# Editing an antibody Fv against a Vibrio DUF3283 protein

The site on this DUF3283 family protein from Vibrio posed a problem of mixed chemistry. Its largely helical surface set acidic and basic side chains beside aromatic and aliphatic ones, so a binder had to cover nonpolar patches without stranding the neighbouring charges. All structures and binding outcomes here were computed predictions, not measurements.

Target sequence: MSINLSTLPANEKNKIELDKQASFLVWKLREAKAGPDEIDQQADKIRDEDERASFLESVAKYKRVMGVA

Starting Fv, heavy and light variable domains: VH: QVQLQESGPGLVKPSETLSLTCTVSGGSISDNLFSWIRQPPGKGLEWIGYILYTGITFYNPSLKSRVTISVDTAKNQFSLNLNSVTAADTAVYYCARRKLISSSSSSNVDDEYVWGQGTPVTVSS VL: DIVMTQSPLSLPVTPGEPASMSCRSSQSLLTSNGDSELDWYLQKPGQSPQLLIYLGSKRFSGVSDRFSGSGSGTNFTLKISRVEAEDVGVYYCMQFYHPPFTFGPGTKVDIK

The predicted pose of the binder on its target:
């Protein structure tokens, strides 16, 4: 499946990209390819508070659905 | 409106591979999880596994060594391969889509929780 | 694995009367957002499952307001305020909290 981001409002595009980043980072945790500090480091790079909260919500969601503590 | 349709052979010989395809039509694909579910005759429902819109998979541990779920983005399809089938794998197989992002306010709820009609598969000598 | 149980397994009903059934999970389904990841499905004879209730209590689009879901955490109830003949089938609860995602054994609703 692919997503055509060019047709979405800018705030939805950002949240979808952050969701993708969250899924990838949690996958790295599941595969033991990264430590939890990589999630904190990525969250620190997100300047907009609504976007940072969205990223962290996505991380929590992906930890649950991927079975990562 | 998003629609899902399963396709594949209705009859599979024991020890062979069951291969099914789910074709996705309509709507946007974002923040979604796609699953395969099955139901043996007269019995309950069993979740087989998922593939995320990002390509990441998770398989039911009871089937893990036999299951592969994959996506073909060019055809807007995702597929199930179940190896080394036995009569216990006889079931109706469903594909399903489920929303993952709770903060999205623009999505139509009808597009977020979609099941296919199901396709019966019999494993028989 | 999260084990889902349902009671009763068989529920004879009379049209026009209310009906109620329960679903329990072996672990809490409550997420940090305050939602419980519990769906209710109806499978009518010869058909695929159809979603009735999601997130424990939210009615899916097009579903009659005769159906209501309640509960949180580990204990959930589906109610039909006034049973109609087309409500016959098997009602399944499903947890979408933690993989492997699991279904209850179903409550079979029949006209008595």
């Amino acid at each position: 499946m692919s997503i055509n981001l060019s047709t979405l409002p800018a705030n939805e595009k950002n949240k979808i990209e952050l969701d993708k980043q969250a899924s990838f980072l949690v996958w790295k945790l599941r595969e033991a390819k990264a430590g939890p500090d990589e999630i904190d480091q990525q969250a620190d790079k997100i300047r907009d508070e609504d976007e940072r909260a969205s990223f962290l919500e996505s991380v929590a969601k992906y930890k649950r659905v991927m079975g990562v503590a | 409106q998003v629609q899902l349709q399963e396709s594949g052979p209705g009859l599979v010989k024991p020890s062979e591979t069951l291969s099914l395809t789910c074709t996705v039509s309509g709507g946007s694909i974002s923040d979604n999880l796609f699953s395969w579910i099955r139901q043996p005759p007269g019995k309950g429902l069993e979740w087989i596994g998922y593939i995320l819109y990002t390509g990441i998979t998770f398989y039911n541990p009871s089937l893990k060594s036999r299951v592969t779920i994959s996506v073909d983005t060019a055809k807007n399809q995702f597929s199930l391969n179940l190896n080394s089938v036995t009569a216990a794998d006889t079931a109706v197989y469903y594909c399903a889509r489920r929303k993952l992002i709770s903060s999205s306010s623009s999505s139509n709820v009808d597009d977020e929780y979609v099941w296919g009609q199901g396709t019966p598969v019999t494993v028989s000598s | 694995d999260i084990v889902m149980t349902q009671s009763p397994l068989s529920l004879p009903v009379t049209p026009g009367e209310p009906a109620s059934m329960s679903c329990r999970s072996s672990q809490s389904l409550l997420t940090s957002n305050g939602d419980s990841e519990l769906d209710w499905y109806l499978q009518k004879p010869g058909q695929s499952p159809q979603l009735l209730i999601y997130l424990g209590s939210k009615r899916f689009s097009g579903v009659s307001d005769r159906f209501s879901g309640s509960g949180s955490g580990t204990n959930f109830t589906l109610k039909i305020s006034r049973v109609e003949a087309e409500d016959v089938g098997v009602y399944y609860c499903m947890q979408f909290y933690h993989p492997p995602f699991t279904f209850g054994p179903g409550t079979k609703v029949d006209i008595k």

Numbering runs sequentially along each chain, not by an antibody scheme, and binder residues are marked heavy or light. At the start, heavy CDR-H2 reached from target D19 to R30 and across to Y62, V65 and M66. CDR-H3 lay against target D19, K61 and Y62, while the light chain gathered around target R64 and V65.

## Design 1: heavy F58Y and light E37D

Heavy F58, in CDR-H2, rested on target M66, and light E37, in CDR-L1, formed a salt bridge with target R64. With tyrosine and aspartate in their places, the predicted interface was far worse than the starting one.

No reliable binding arrangement emerged. The shorter acid may have fallen short of the arginine, or the added hydroxyl may have suited the methionine contact poorly. The starting design was retained.

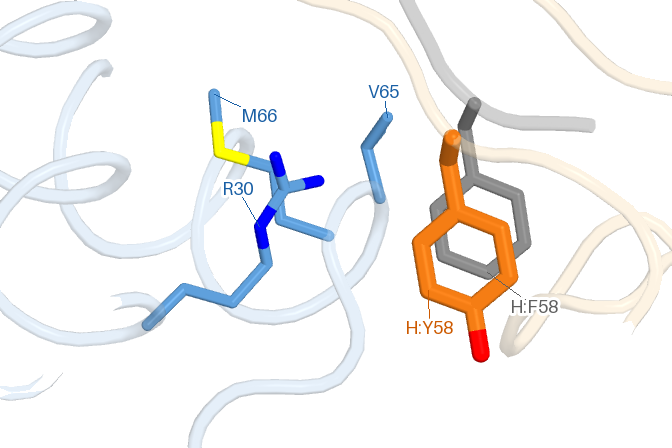
Heavy F58Y near target R30, V65 and M66, with the old side chain gray, the new one orange and target residues blue. Here and below, any dashes link polar atoms that lie close in one sampled model; the discussion ignores those that don't recur across predictions.

## Design 2: heavy D31R and heavy S106T

Heavy D31, in CDR-H1, only grazed target D19, and heavy S106, in CDR-H3, had no lasting target contact. In this variant, predicted recognition of the target improved over the start.

Heavy R31 formed a salt bridge with target E12, hydrogen-bonded to the K15 backbone and lay against K15, I16 and D19. Heavy T106 made no persistent contact, while heavy I101 gained packing on target S58 and K61. A long cation replacing an acid near two target acids was the likeliest explanation, although neither edit was tested alone. Both were carried forward.

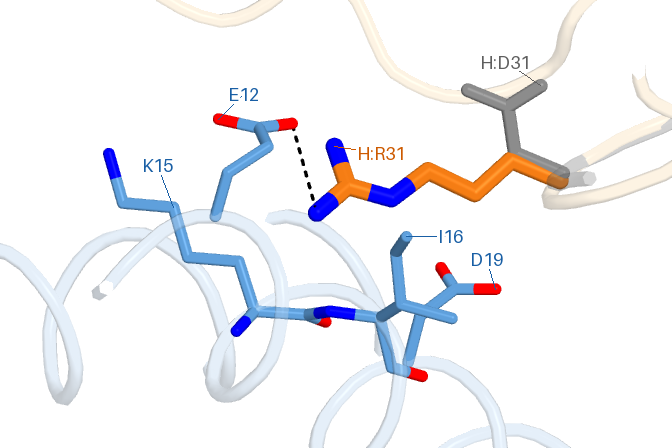
Heavy D31R with target E12, K15, I16 and D19.

## Design 3: heavy Y50L

Heavy Y50, in CDR-H2, packed against target V65 and hydrogen-bonded to its backbone. Benchmarked against the best design so far, the leucine variant ranked far lower for predicted binding.

The model could not place the binder with confidence. Leucine kept nonpolar character but lacked both the ring and the hydroxyl, suggesting that hydrophobicity alone was insufficient here. The edit was dropped.

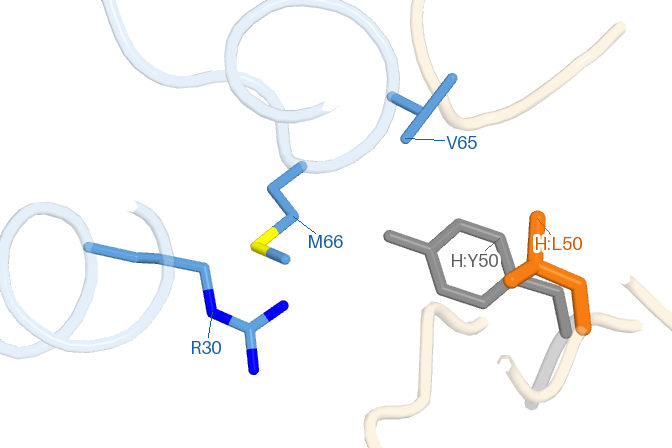
Heavy Y50L laid onto the earlier design's pose, with target R30, V65 and M66.

## Design 4: heavy Y50F and heavy I101T

This design removed the heavy Y50 hydroxyl that bonded to the target V65 backbone and changed heavy I101, a CDR-H3 residue resting on target S58 and K61. Its modelled interface was far worse than that of the best design so far.

Again there was no dependable pose. Both replacements for the tyrosine lacked its hydroxyl, consistent with an important hydrogen bond, but the threonine could also have contributed. Neither edit was kept.

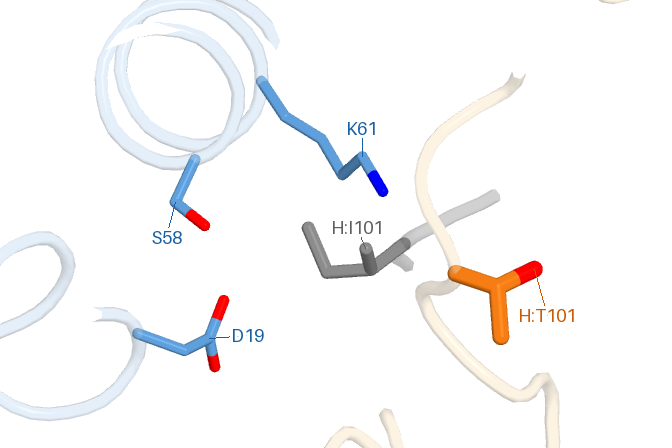
Heavy I101T with target D19, S58 and K61.

## Design 5: heavy T57R and light H98Q

Heavy T57, in CDR-H2, hydrogen-bonded through its backbone to target R30, and light H98, in CDR-L3, lay against target G67. With both edits, computed recognition was far poorer than in the best design so far.

Heavy R57 kept the backbone bond, but light Q98 left target G67 and only brushed R64. Heavy Y53 lost its bond to the target K20 backbone, and heavy I101 lost its packing. Either the added charge or the missing histidine ring might have disturbed the fit, and both edits were discarded.

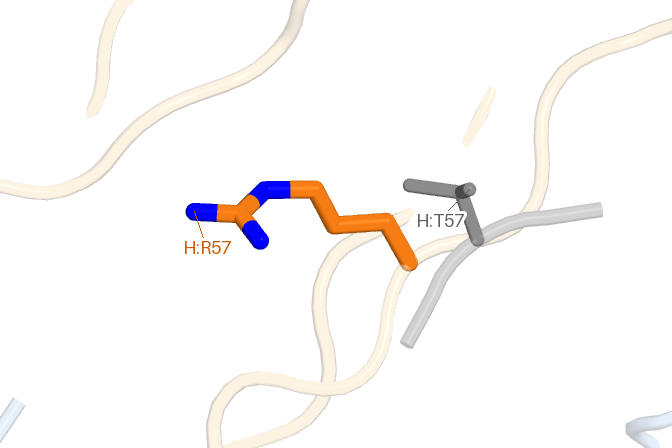
Heavy T57R, with no target residue close enough to be drawn.

## Design 6: heavy L100E

Heavy L100, in CDR-H3, packed on target K61 and Y62 and made a backbone hydrogen bond to K61. Against the best design so far, the glutamate variant ranked about equally for predicted binding.

Heavy E100 made only glancing contact with target K61, forming no salt bridge. Light F96 gained packing on target V65, which may have offset the losses, though the leucine's contacts may simply have mattered little. The leucine stayed.

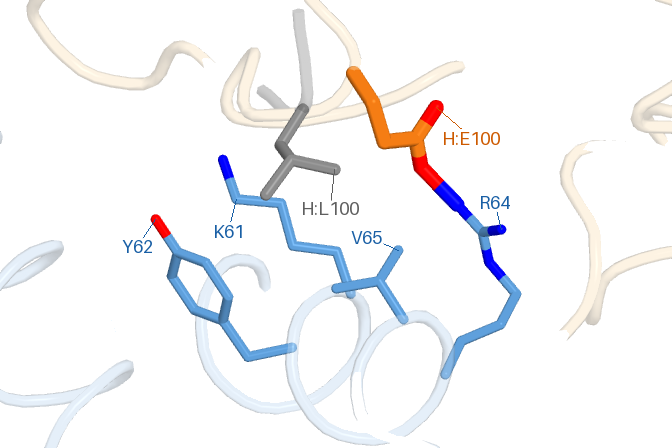
Heavy L100E with target K61, Y62, R64 and V65.

## Design 7: heavy T57R

Here heavy T57, whose backbone bonded to target R30, became arginine with no accompanying edit. The predicted interface was worse than that of the best design so far.

The backbone bond survived, so the contacts did not explain the decline. A positive charge near target R30, or the loss of threonine's branching, may have been unfavourable. The larger drop in design 5 suggested that light H98Q had added its own cost. The threonine stayed.

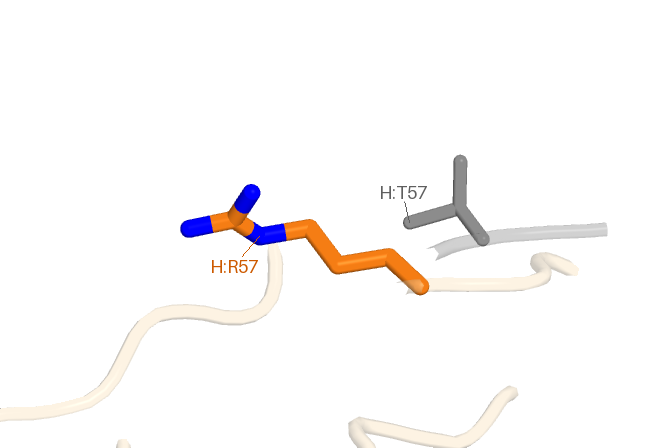
Heavy T57R as a single edit, with no target residue near enough to be drawn.

## Design 8: heavy I101Q

Heavy I101 rested against target S58 and K61. With glutamine there, expected recognition was about equal to that of the best design so far.

Heavy Q101 scarcely reached target K61, so the isoleucine's packing appeared dispensable. That made heavy Y50F the stronger suspect in design 4, although threonine need not behave like glutamine. The edit was not adopted.

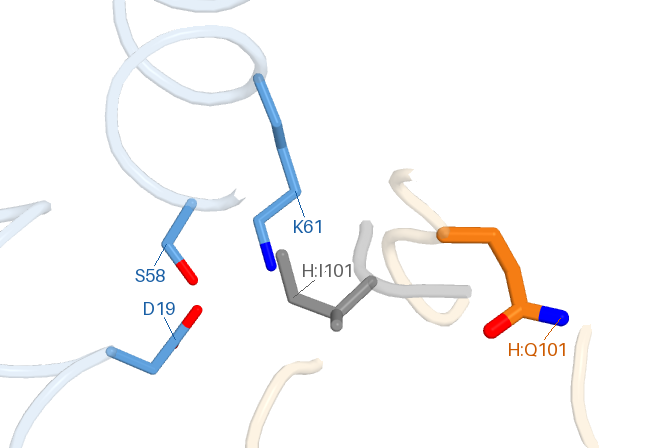
Heavy I101Q with target D19, S58 and K61.

## Design 9: heavy R31D and heavy F34W

Heavy R31, which paired with target E12 and touched K15, I16 and D19, reverted to aspartate. Heavy F34, a CDR-H1 residue without stable target contacts, became tryptophan. The variant ranked far below the best design so far for predicted binding.

Neither new residue engaged the target consistently, and heavy I101 lost its packing. The result fitted a preference for positive charge at heavy position 31, but the larger ring could also have distorted the loop. Both edits were dropped.

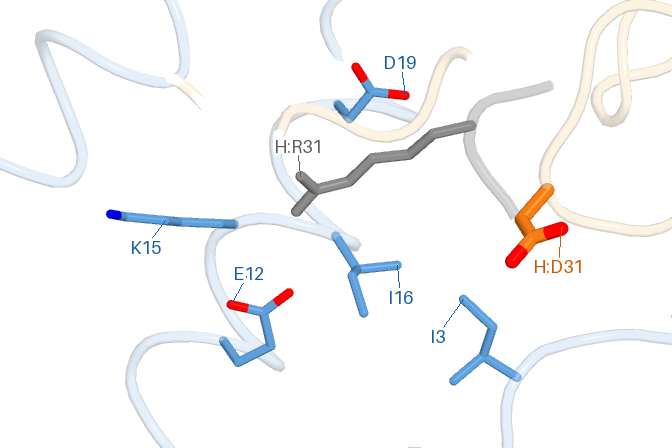
Heavy R31D with target I3, E12, K15, I16 and D19.

## Design 10: heavy S102R

Heavy S102, in CDR-H3, lightly touched target E57 and K61. With arginine there, the modelled interface was better than that of the best design so far.

Heavy R102 itself held no persistent target contact. Heavy I101 gained packing on target E57 and light F96 on target V65, while heavy R31 stopped packing on target K15. The contacts offered no direct explanation, though a shift in the loop or longer-range attraction to target E57 was plausible. The edit was carried forward.

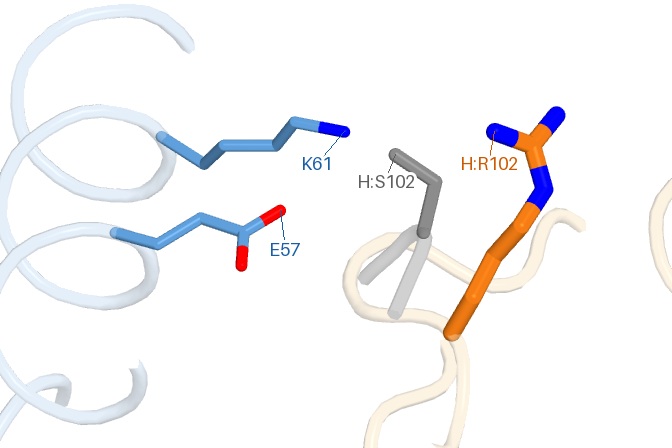
Heavy S102R with target E57 and K61.

## Design 11: heavy Y53P and light Y97L

Heavy Y53, in CDR-H2, packed on target D19 and K20 and hydrogen-bonded to both. Light Y97, in CDR-L3, lay against target R64 and bonded to it through its own backbone. Predicted recognition in the double variant was far poorer than in the best design so far.

Light L97 kept both interactions, whereas heavy P53 lost contact. The bond from heavy T54 to target S23 also disappeared, as did some light-chain packing. Proline, which donates no hydrogen bond and constrains the loop, was the likelier cause, though it was not isolated. Neither edit was kept.

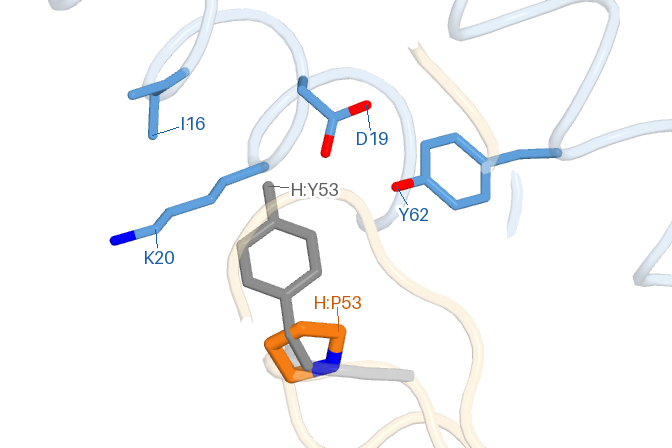
Heavy Y53P with target I16, D19, K20 and Y62.

## Design 12: heavy S104G and light F96I

Heavy S104, in CDR-H3, had no regular target contact. Light F96, in CDR-L3, packed on target V65 and made a backbone hydrogen bond to R64. Compared with the best design so far, this pair ranked far lower for computed binding.

Neither replacement held on to the target. Light P99 gained packing on target M66, but the salt bridge from heavy R31 to target E12 was lost. Isoleucine may have displaced the CDR-L3 backbone, or glycine may have loosened CDR-H3. Both edits were set aside.

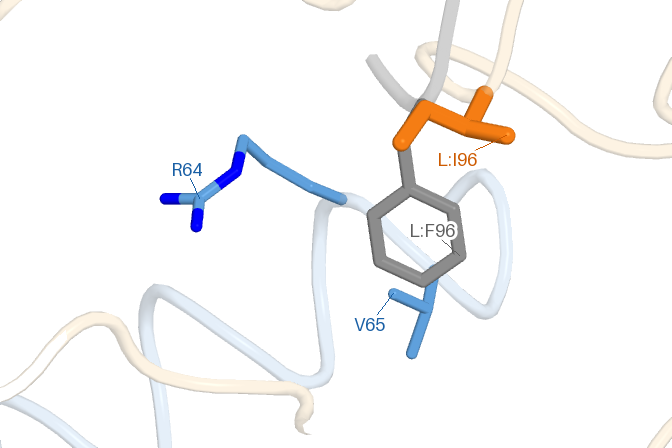
Light F96I with target R64 and V65.

## Design 13: heavy L33T

Heavy L33, in CDR-H1, made only marginal contact with target V65. The threonine variant's predicted interface was far worse than that of the best design so far.

No trustworthy pose was found. So faint a contact could hardly explain this, and the leucine may instead have supported neighbouring binding loops. It was retained.

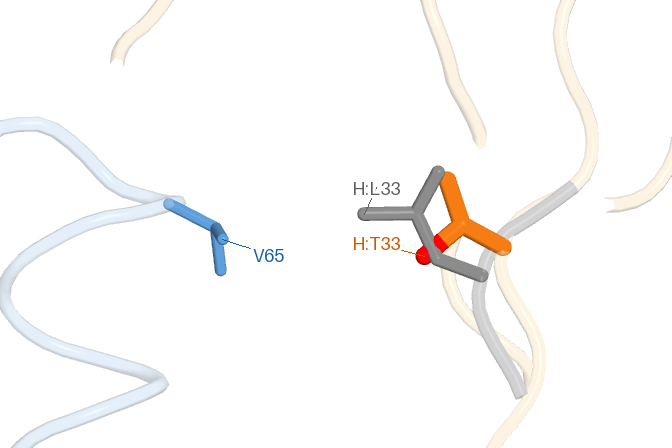
Heavy L33T with target V65.

## Design 14: heavy I56T

Heavy I56, in CDR-H2, nestled against target S23, W27 and M66. With threonine there, modelled recognition was far poorer than in the best design so far.

Heavy T56 reached only target M66. Heavy S30 also lost its packing on target I16, and heavy T54 its packing on target K20. A smaller, polar side chain probably underfilled this largely nonpolar patch. The edit was dropped.

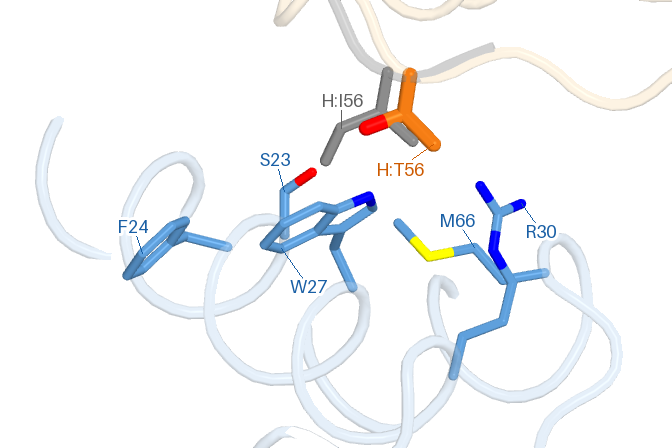
Heavy I56T with target S23, F24, W27, R30 and M66.

## Design 15: heavy R31L and heavy Y53R

Heavy R31 paired with target E12 and packed on D19, while heavy Y53 packed and hydrogen-bonded at target D19 and K20. Set against the best design so far, the variant ranked far lower for predicted binding.

The binder shifted. Heavy L31 lay on target I16 and K20, and heavy R53 sat close to the like charge of that lysine. Light N33 gained a hydrogen bond to target E57, but heavy S30, L52 and T54 lost packing. Repulsion and the missing salt bridge could both have contributed. Neither edit was kept.

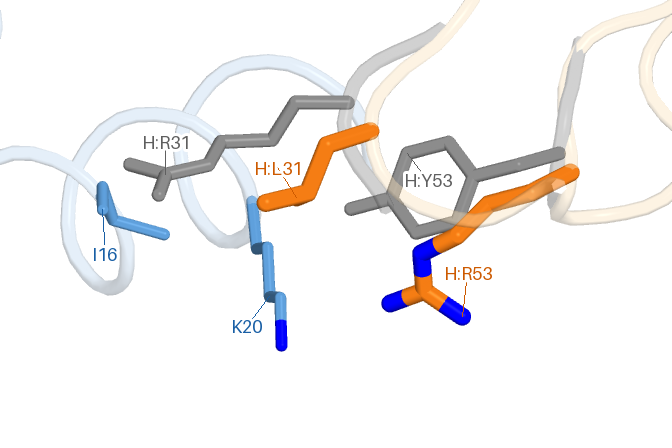
Heavy R31L and Y53R with target I16 and K20, the old binder laid onto the new pose.

## The resulting Fv

Design 10 was the best overall, carrying heavy D31R, S102R and S106T. It had a confidently modelled interface and ranked far above the start for predicted binding.

Final sequence: VH: QVQLQESGPGLVKPSETLSLTCTVSGGSISRNLFSWIRQPPGKGLEWIGYILYTGITFYNPSLKSRVTISVDTAKNQFSLNLNSVTAADTAVYYCARRKLIRSSSTSNVDDEYVWGQGTPVTVSS VL: DIVMTQSPLSLPVTPGEPASMSCRSSQSLLTSNGDSELDWYLQKPGQSPQLLIYLGSKRFSGVSDRFSGSGSGTNFTLKISRVEAEDVGVYYCMQFYHPPFTFGPGTKVDIK

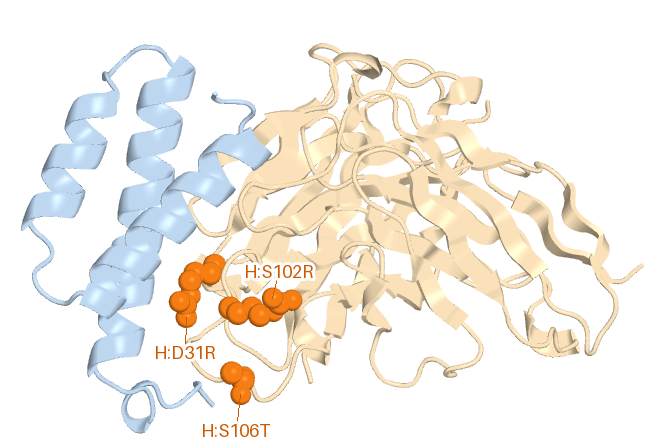
The whole final complex, with the target pale blue, the binder pale orange and side chains that differ from the start as orange spheres.

## What this target wants

The predictions favoured tyrosine at heavy 50, bonding to the target V65 backbone, and isoleucine at heavy 56, against target W27 and M66. Single edits also supported leucine at heavy 33 and arginine at heavy 102, though neither made a firm target contact. Heavy 100 and 101 tolerated polar replacements without predicted gain.

With less certainty, because the edits came in pairs, the predictions favoured arginine at heavy 31 facing target E12 and D19, and tyrosine at heavy 53 spanning target D19 and K20. The same caution applied to phenylalanine at heavy 58 and light 96, on target M66 and V65 respectively, and to glutamate at light 37, reaching target R64.

They argued against smaller polar residues at heavy 33 and 56, against arginine at heavy 57 and, tentatively, against arginine or proline at heavy 53. Positive charge appeared useful near the target's acids and unwelcome beside target K20 and R30.